Engineer: The target is a thioesterase family protein, possibly one domain of it, and the binder is a nanobody. Numbering runs straight along each chain.

Target sequence: MTPLNLGKLLGLTAVIDTRVSEDLVDANGHMSLPHYLTAGVRALWARANPLGLSDARQQDMSLFVSEQHGRYLSEMLLDDRYTAHPAFLNRSRRALHAATYIVDRTHERLACRIESVSIFVSTQTRRSIDFPPALARELDAVIREDRGLIDDPTLCEGLWRAAPA

Starting nanobody: QVQLVESGGGLVQAGGSLRLSCAASGITSSFDEMGWYRQAPGKERELVAGIILFIDRTYYADSVKGRFTISRDNAKNTVYLQMNSLKPEDTAVYYCAALRYGPYPEAYWGQGTQVTVSS

Co-folded model of the target and the binder:
Amino acid sequence: MTPLNLGKLLGLTAVIDTRVSEDLVDANGHMSLPHYLTAGVRALWARANPLGLSDARQQDMSLFVSEQHGRYLSEMLLDDRYTAHPAFLNRSRRALHAATYIVDRTHERLACRIESVSIFVSTQTRRSIDFPPALARELDAVIREDRGLIDDPTLCEGLWRAAPA
Amino acid sequence: QVQLVESGGGLVQAGGSLRLSCAASGITSSFDEMGWYRQAPGKERELVAGIILFIDRTYYADSVKGRFTISRDNAKNTVYLQMNSLKPEDTAVYYCAALRYGPYPEAYWGQGTQVTVSS
């Protein structure tokens, strides 16, 4: 069950490129589940913030994650090299659909995908709000680029279909 | 209680340099990102520079690229902004911000330090 073309996926910019350290492995010598989630969230924000989300934060606006879906395909061991490739997949007026692909570069295989839906919110009112027009334009450009590199039939359609309009 | 304290602001002639510091205190865990923002009178606050700490990656507003450099001291949760070739349009209050990633990322803000660049 490896529905992705690794060559296309590696066209996405790697935000993280590092090795599995001792503090990331469990008693079985495998990278533990919480660290995959951490890598996924870090990759998402490390890409999103420079695109204009940092500007939004000075106006008390942010993206809050509402749902995540992890798909674990292969284990990674101590000292394996891995890269994390965030992709922006879709947006509505108030929500962003994204996935981070975590690639085992030591064995050249997809290790994990963290799929998410995030909601644009006012941190003052704690309610969802529309993306500002400038940020929406940046997101649309990135979505077009990333979708040109992603051929992932395993994305959870129900996750995005349930997202707020 | 997380607190961010900016220092290093002041008055400088055009073409001069200043170095800002932002020290974080009251921390129980490390931040994932820190940055500098500025607000000129009558304008909205804007990004100046950011640093993503866990990958040591920097990014800059177009207006300051090549003139400003953000850096950090890992041991002290401190970031710096080296501002060179200053222009009158760089006059603003400069704010430090810090962010922990997670499902609900919200920034912590400093009180600001004034930078004034005279002609």

Every structure and every binding outcome discussed here is computed; nothing has been measured.

The first replacement is in the third binding loop, CDR3: proline 103 to leucine. Binder Pro103 packs against target Val65 and pairs with it backbone to backbone. Is the change likely to strengthen binding?

Analyst: Yes, likely: the variant is predicted to bind better, so it becomes the baseline. Binder Leu103 keeps both contacts with target Val65, so the contact list doesn't show where the gain comes from. A plausible inference is that leucine's larger greasy side chain suits this hydrophobic spot.

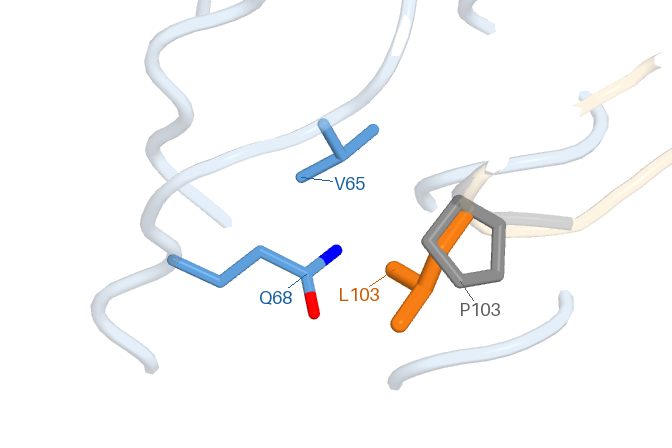
Close-up of proline 103 to leucine beside target Val65 and Gln68, with the old side chain gray, the new one orange and the target's residues blue. Dashes in these pictures mark polar contacts in a single prediction; the text follows the consensus of the predictions, so the two can differ.

Engineer: Next door in CDR3 is glycine 102 to phenylalanine. Binder Gly102 has no side chain, but its backbone hydrogen-bonds to target Trp45. Could this replacement cost the binder some of its grip on the target?

Analyst: Yes, the predicted grip loosens, and by a large margin. The baseline stays as it is. The model finds no placement it trusts for Phe102, so there are no new contacts to read. The likely problem is bulk: a large aromatic ring arrives where the binder had only a hydrogen, right beside target Trp45.

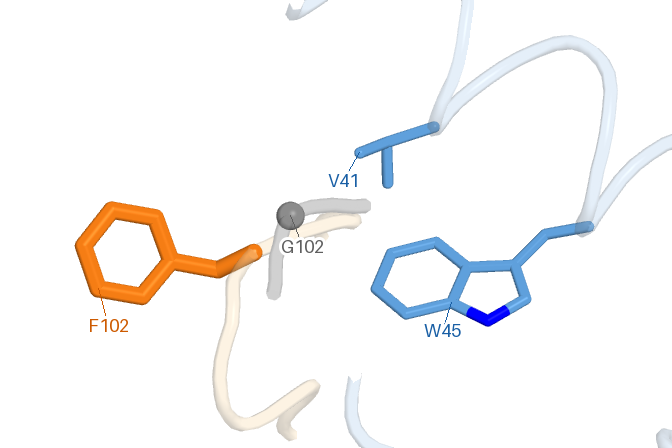
Close-up of glycine 102 to phenylalanine, with target Val41 and Trp45.

Engineer: This round takes proline 105 to alanine, also in CDR3. Binder Pro105 packs on target Trp45 and Phe64, and its backbone hydrogen-bonds to target Ser62. Is the alanine variant going to bind the target worse?

Analyst: No, better, according to the prediction, and it becomes the new baseline. Ala105 still packs on target Trp45, while its backbone hydrogen bond now goes to target Arg57. Elsewhere the binder loses some contacts: Tyr37 and Arg45 each give up a hydrogen bond, to target Ser54 and Gln58, and Leu99 no longer packs on target Arg57. On contacts alone the gain is unexplained; perhaps the smaller side chain simply fits better here.

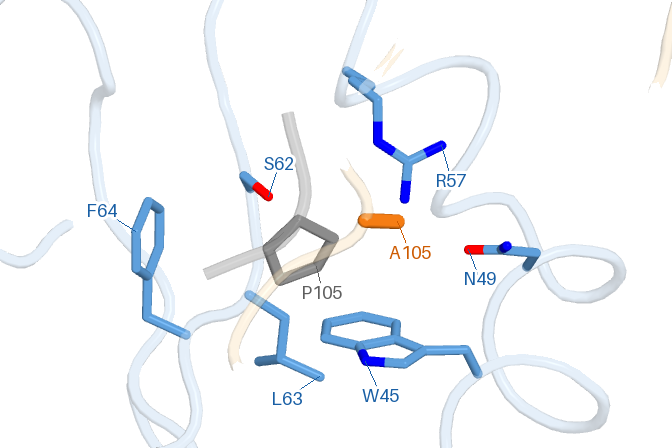
Close-up of proline 105 to alanine, with target Trp45, Asn49, Arg57, Ser62, Leu63 and Phe64.

Engineer: Two positions along in CDR3 is alanine 107 to aspartate. Binder Ala107 makes only a slight contact with target Arg57. Is this replacement likely to strengthen binding?

Analyst: Yes, likely. The predicted binding improves, and the aspartate is carried forward in the baseline. Asp107 forms a salt bridge with target Arg57, and binder Leu99 packs on that same arginine again. The probable reason is charge: a negative side chain now faces a positive one, where alanine had little to offer.

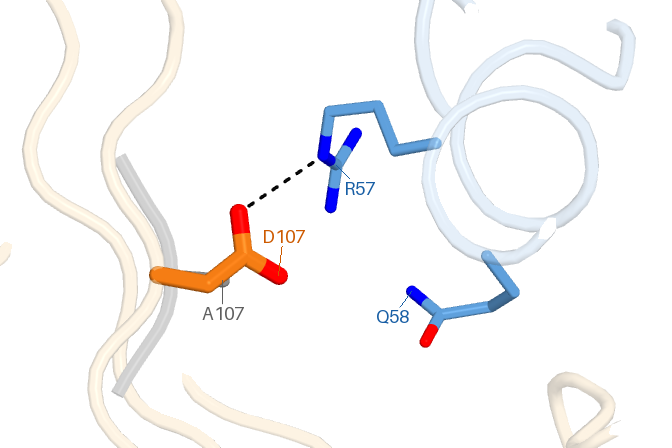
Close-up of alanine 107 to aspartate, with target Arg57 and Gln58.

Engineer: Now position 105 again, in the current baseline: alanine 105 to proline. Binder Ala105 packs on target Trp45. Could putting proline back cost the binder some of its grip?

Analyst: Yes, the grip is expected to loosen, so alanine stays in the baseline. Pro105 still packs on target Trp45, and binder Glu33 gains packing on target Asn49. Against that, binder Arg45 loses its hydrogen bond to target Gln58, and Leu103 stops packing on target Phe64. This agrees with the earlier round in favoring alanine over proline, and again the smaller side chain may be what suits the site.

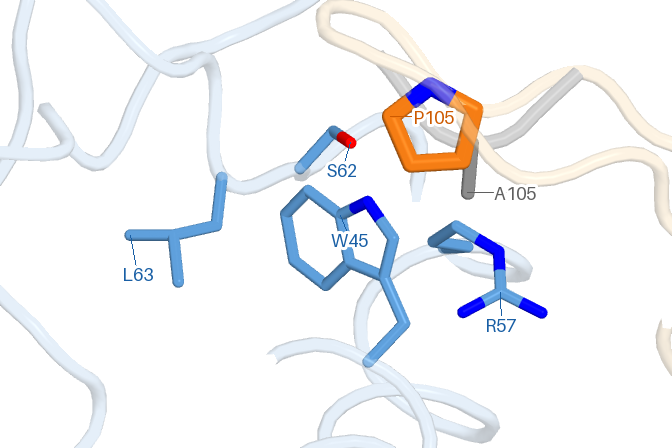
Close-up of alanine 105 to proline, with target Trp45, Arg57, Ser62 and Leu63.

Engineer: A subtle one in CDR3: tyrosine 101 to phenylalanine, which removes a single hydroxyl. Binder Tyr101 packs on target Arg42 and Trp45. Is the phenylalanine variant going to bind worse?

Analyst: Yes, worse, and the predicted drop is large. The baseline keeps tyrosine. The model settles on no reliable placement for the variant. The contacts don't explain this, because phenylalanine could in principle pack on the same two residues. All that can be inferred is that the polar hydroxyl matters in some way the contact list misses.

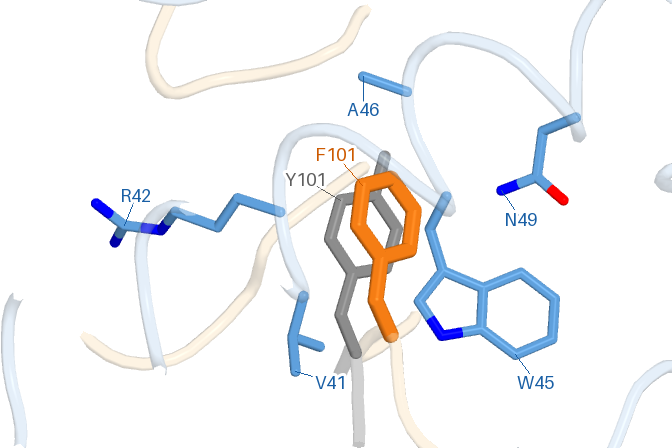
Close-up of tyrosine 101 to phenylalanine, the variant laid onto the earlier design's pose, with target Val41, Arg42, Trp45, Ala46 and Asn49.

Engineer: Over to the first binding loop, CDR1, for aspartate 32 to phenylalanine. Binder Asp32 holds a salt bridge with target Arg42. Is this replacement likely to strengthen binding?

Analyst: No, it probably weakens it, with a large predicted loss. The baseline is unchanged. No dependable pose emerges for Phe32. The likely reason is the lost charge: phenylalanine cannot form a salt bridge, which leaves target Arg42 without its negative partner.

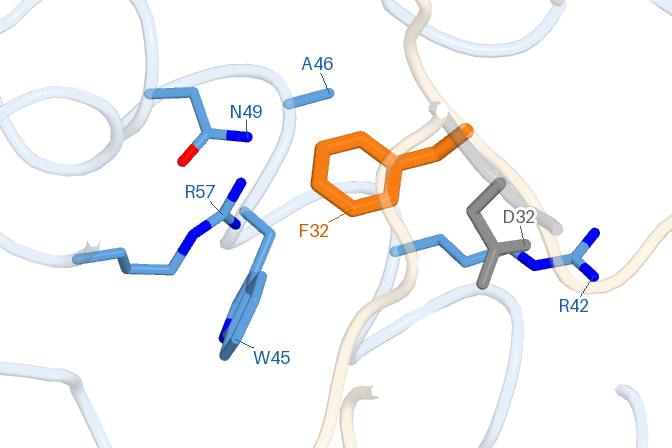
Close-up of aspartate 32 to phenylalanine, with target Arg42, Trp45, Ala46, Asn49 and Arg57.

Engineer: In the second binding loop, CDR2, there is phenylalanine 54 to isoleucine. Binder Phe54 packs on target Ile16 and Arg42. Could this cost the binder some of its grip?

Analyst: Yes, the predicted grip loosens, so phenylalanine stays in the baseline. Ile54 keeps target Ile16 and picks up Thr18, but it no longer reaches Arg42. Binder Tyr101 gains packing on target Ala46, which evidently doesn't make up the difference. Isoleucine is greasy too, but smaller and without a ring, and that probably costs it the packing on the arginine.

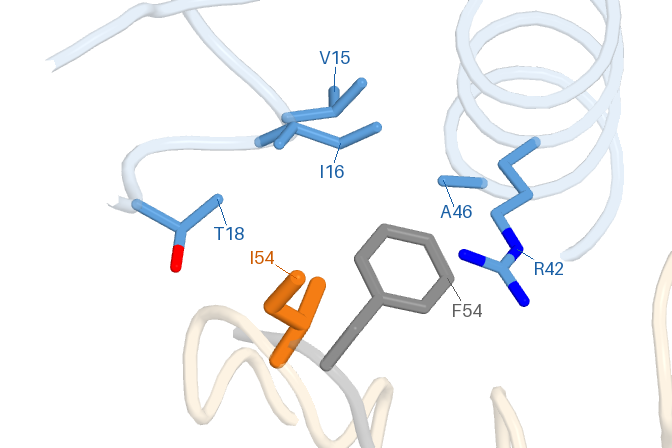
Close-up of phenylalanine 54 to isoleucine, with target Val15, Ile16, Thr18, Arg42 and Ala46.

Engineer: Back in CDR3, leucine 103 to alanine revisits the first position. In the baseline, binder Leu103 packs on target Phe64 and Val65 and pairs with Val65 backbone to backbone. Is the alanine variant going to bind worse?

Analyst: Yes, much worse, by the prediction, and leucine remains in the baseline. The model gives no pose worth trusting for Ala103. Alanine has far less greasy surface to offer target Phe64 and Val65, which is the likely cause.

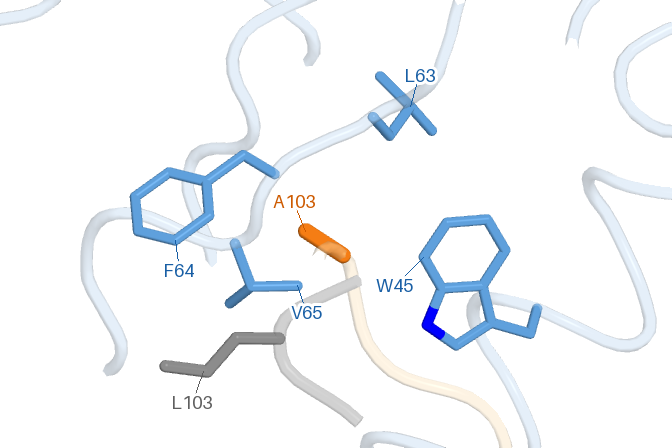
Close-up of leucine 103 to alanine, the variant laid onto the earlier design's pose, with target Trp45, Leu63, Phe64 and Val65.

Engineer: In CDR2, consider arginine 57 to methionine. This is the binder's own Arg57, not the target's. Its side chain hydrogen-bonds to the backbone of target Ala46. Is the replacement likely to strengthen binding?

Analyst: No, it probably weakens it; the variant is predicted to bind less well, and the baseline holds. Met57 packs on target Pro50 instead. It seems that this greasy contact doesn't repay the lost hydrogen bond, which methionine's uncharged, weakly polar side chain is poorly suited to replace.

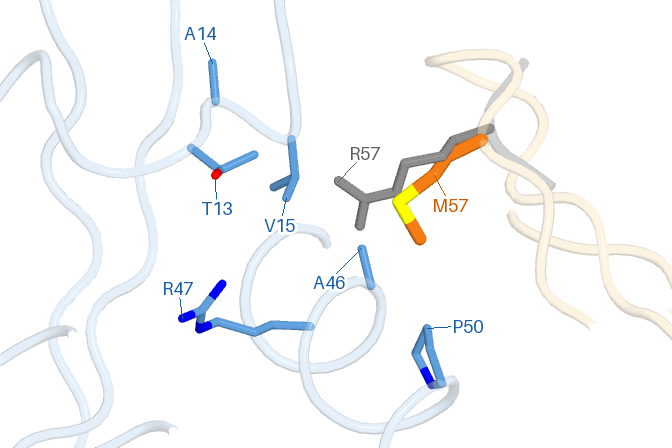
Close-up of binder arginine 57 to methionine, with target Thr13, Ala14, Val15, Ala46, Arg47 and Pro50.

Engineer: Next is leucine 99 to isoleucine in CDR3, a swap between two greasy side chains of the same size. Binder Leu99 packs on target Arg57. Could it cost the binder some of its grip?

Analyst: No, the grip is predicted to tighten, and isoleucine enters the baseline. Curiously, Ile99 makes less contact with target Arg57 than leucine did, only grazing it. Binder Tyr101 adds packing on target Ala46. That may help, but the contacts at position 99 itself don't account for the gain.

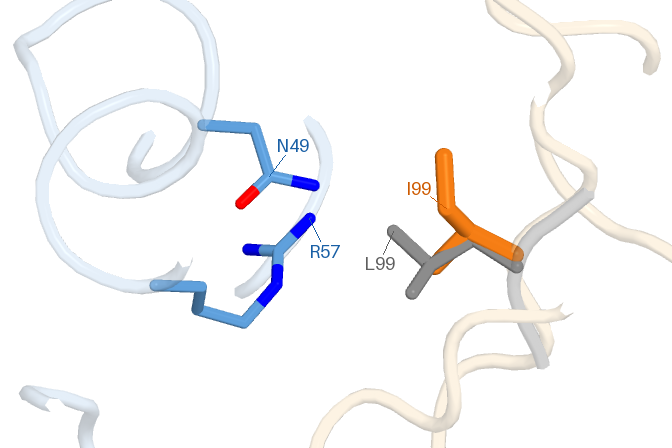
Close-up of leucine 99 to isoleucine, with target Asn49 and Arg57.

Engineer: In CDR2 again, isoleucine 52 to histidine. Binder Ile52 packs on target Ala46. Is the histidine variant going to bind the target worse?

Analyst: Yes, worse, with a large predicted loss, and the baseline keeps isoleucine. The model cannot place His52 with any confidence. The likely reason is polarity: histidine is a poorer match than isoleucine for a greasy contact with alanine.

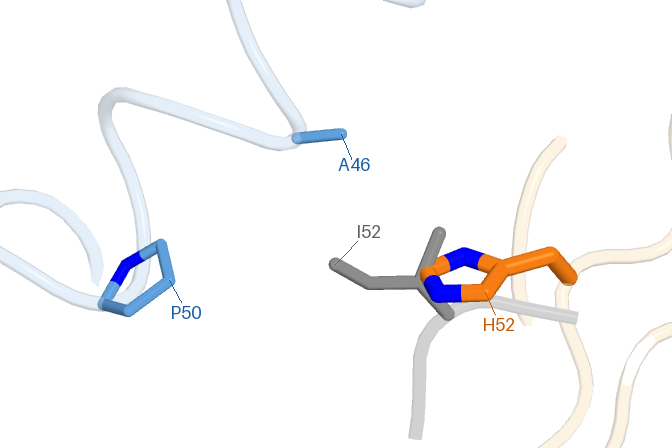
Close-up of isoleucine 52 to histidine, with target Ala46 and Pro50.

Engineer: In CDR1, glutamate 33 to asparagine trades one polar side chain for another. Binder Glu33 hydrogen-bonds to target Asn49. Is this likely to strengthen binding?

Analyst: No, it probably weakens it, and heavily. The baseline is untouched. No trustworthy pose appears for Asn33. Asparagine can still form hydrogen bonds, so polarity alone isn't enough here; its shorter reach or its missing negative charge may be to blame, and this round can't separate the two.

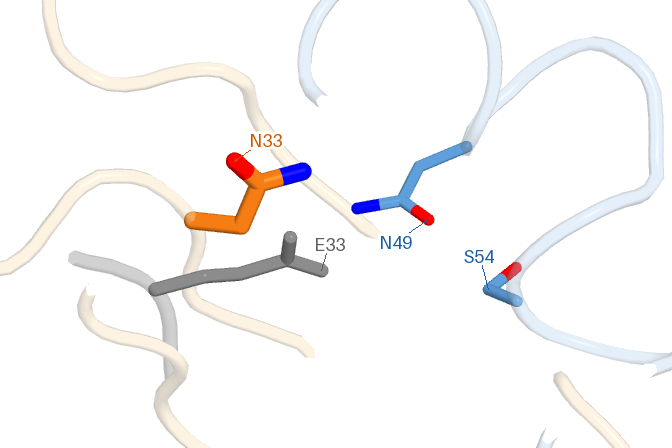
Close-up of glutamate 33 to asparagine, with target Asn49 and Ser54.

Engineer: Position 105 in CDR3 comes up once more, this time as alanine 105 to tyrosine. Binder Ala105 now packs on target Trp45 and Arg57. Could tyrosine cost the binder some of its grip?

Analyst: Yes, the grip loosens considerably in the prediction, and alanine stays. Tyr105 still packs on target Arg57 but loses Trp45, and binder Tyr37 no longer packs on target Ser54. The side chain is probably too big for this spot, in line with alanine being favored over proline.

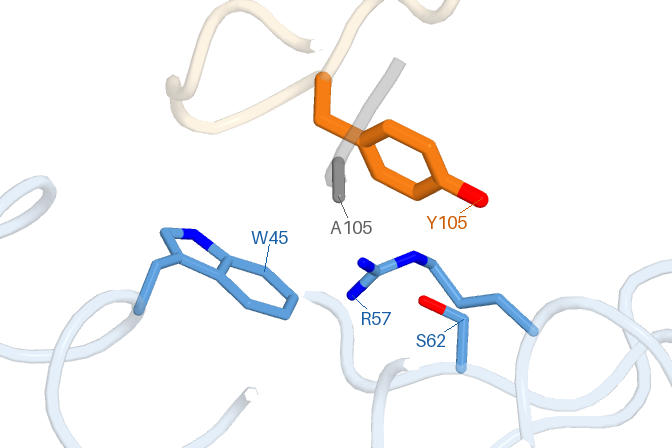
Close-up of alanine 105 to tyrosine, with target Trp45, Arg57 and Ser62.

Engineer: At the end of CDR2 is tyrosine 59 to methionine. Binder Tyr59 packs on target Asn49 and Pro50 and hydrogen-bonds to Ser54. Is the methionine variant going to bind worse?

Analyst: Yes, far worse, as modelled, so the baseline keeps tyrosine. Met59 holds no lasting contact with the target. The loss spreads to the binder's framework: Tyr37 and Leu47 stop packing on target Ser54, and Arg45 drops its hydrogen bond to Gln58. Methionine lacks both the aromatic ring and the hydroxyl, so it likely can't do tyrosine's double job.

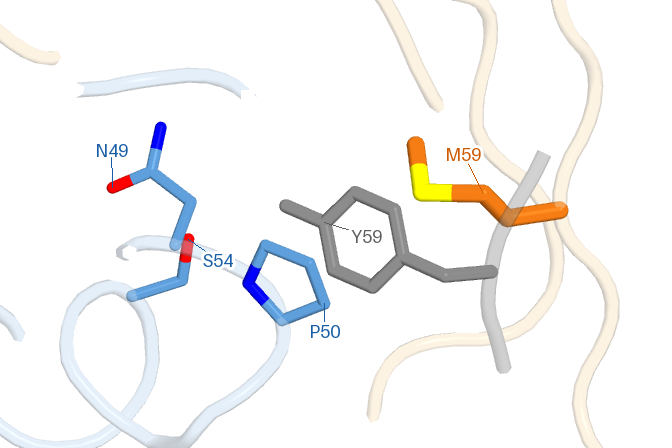
Close-up of tyrosine 59 to methionine, with target Asn49, Pro50 and Ser54.

Engineer: In CDR3, isoleucine 99 to tryptophan. Binder Ile99 only brushes target Arg57. Is a much larger side chain likely to strengthen binding?

Analyst: No, it probably weakens it, and the predicted loss is large. Isoleucine stays in the baseline. The model offers no convincing pose for Trp99. Sheer size is the likely trouble, since both leucine and isoleucine are tolerated here.

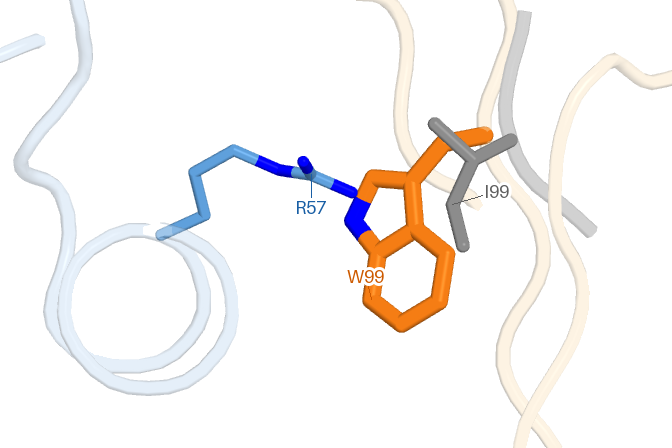
Close-up of isoleucine 99 to tryptophan, with target Arg57.

Engineer: And tyrosine 59 to proline, with the same starting contacts: packing on target Asn49 and Pro50, and a hydrogen bond to Ser54. Could it cost the binder some of its grip?

Analyst: Yes, the predicted grip loosens greatly, and the baseline stands. Pro59 keeps no steady contact with the target. Binder Tyr101 gains a hydrogen bond to target Asn49, but Tyr37 loses its packing on Ser54 and Gln58, and Arg45 loses its hydrogen bond to Gln58. Like methionine, proline brings neither ring nor hydroxyl, which probably explains both failures.

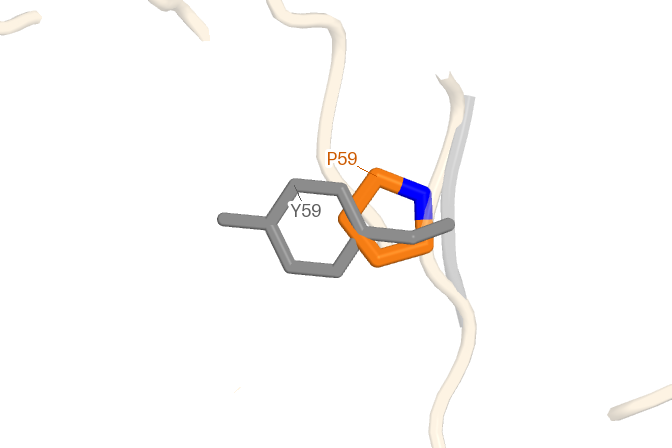
Close-up of tyrosine 59 to proline, the old binder laid onto the new pose, with no target residue close enough to be drawn.

Engineer: Which design comes out on top overall?

Analyst: The last baseline, which differs from the start by leucine 103, alanine 105, aspartate 107 and isoleucine 99. It is predicted to bind far better than the starting nanobody, and its modelled interface is a confident one.

Final design: QVQLVESGGGLVQAGGSLRLSCAASGITSSFDEMGWYRQAPGKERELVAGIILFIDRTYYADSVKGRFTISRDNAKNTVYLQMNSLKPEDTAVYYCAAIRYGLYAEDYWGQGTQVTVSS

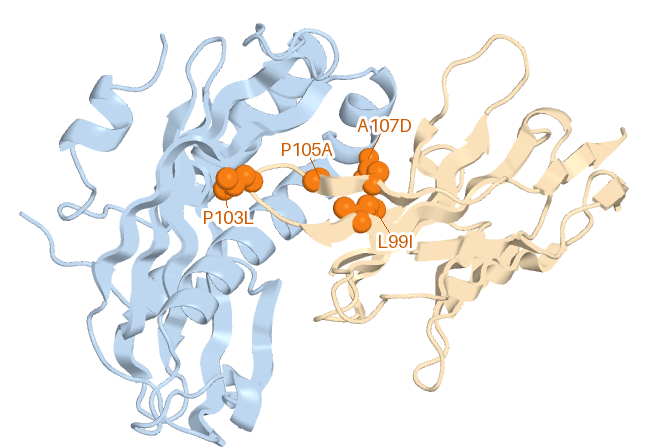
The whole final complex, target pale blue and binder pale orange, with the side chains that differ from the start as orange spheres.

Engineer: So what does this target want from a binder?

Analyst: The predictions favor negative charge opposite the target's two arginines: Asp32 for Arg42 and Asp107 for Arg57. Glu33, facing target Asn49, also looks hard to replace, even with another polar residue.

Greasy side chains suit the hydrophobic stretches. Leu103 serves target Phe64 and Val65, where proline is weaker and alanine much weaker. Ile52 sits on Ala46, and Phe54 covers Ile16 and Arg42 better than isoleucine does. Binder Ile55, on target Val15 and Ile16, fits the same pattern but is never tested.

Two tyrosines appear to need their full side chains: Tyr59, for packing plus a hydrogen bond, and Tyr101, for reasons the contacts leave open. Binder Arg57 is worth keeping for its hydrogen bond to the target's backbone.

What to avoid is mostly bulk in CDR3. Gly102 and Ala105 favor staying small, and position 99 accepts leucine or, better, isoleucine, but not tryptophan. The other things to avoid are removing a charge that faces an arginine and putting a polar side chain on the greasy patch at Ala46.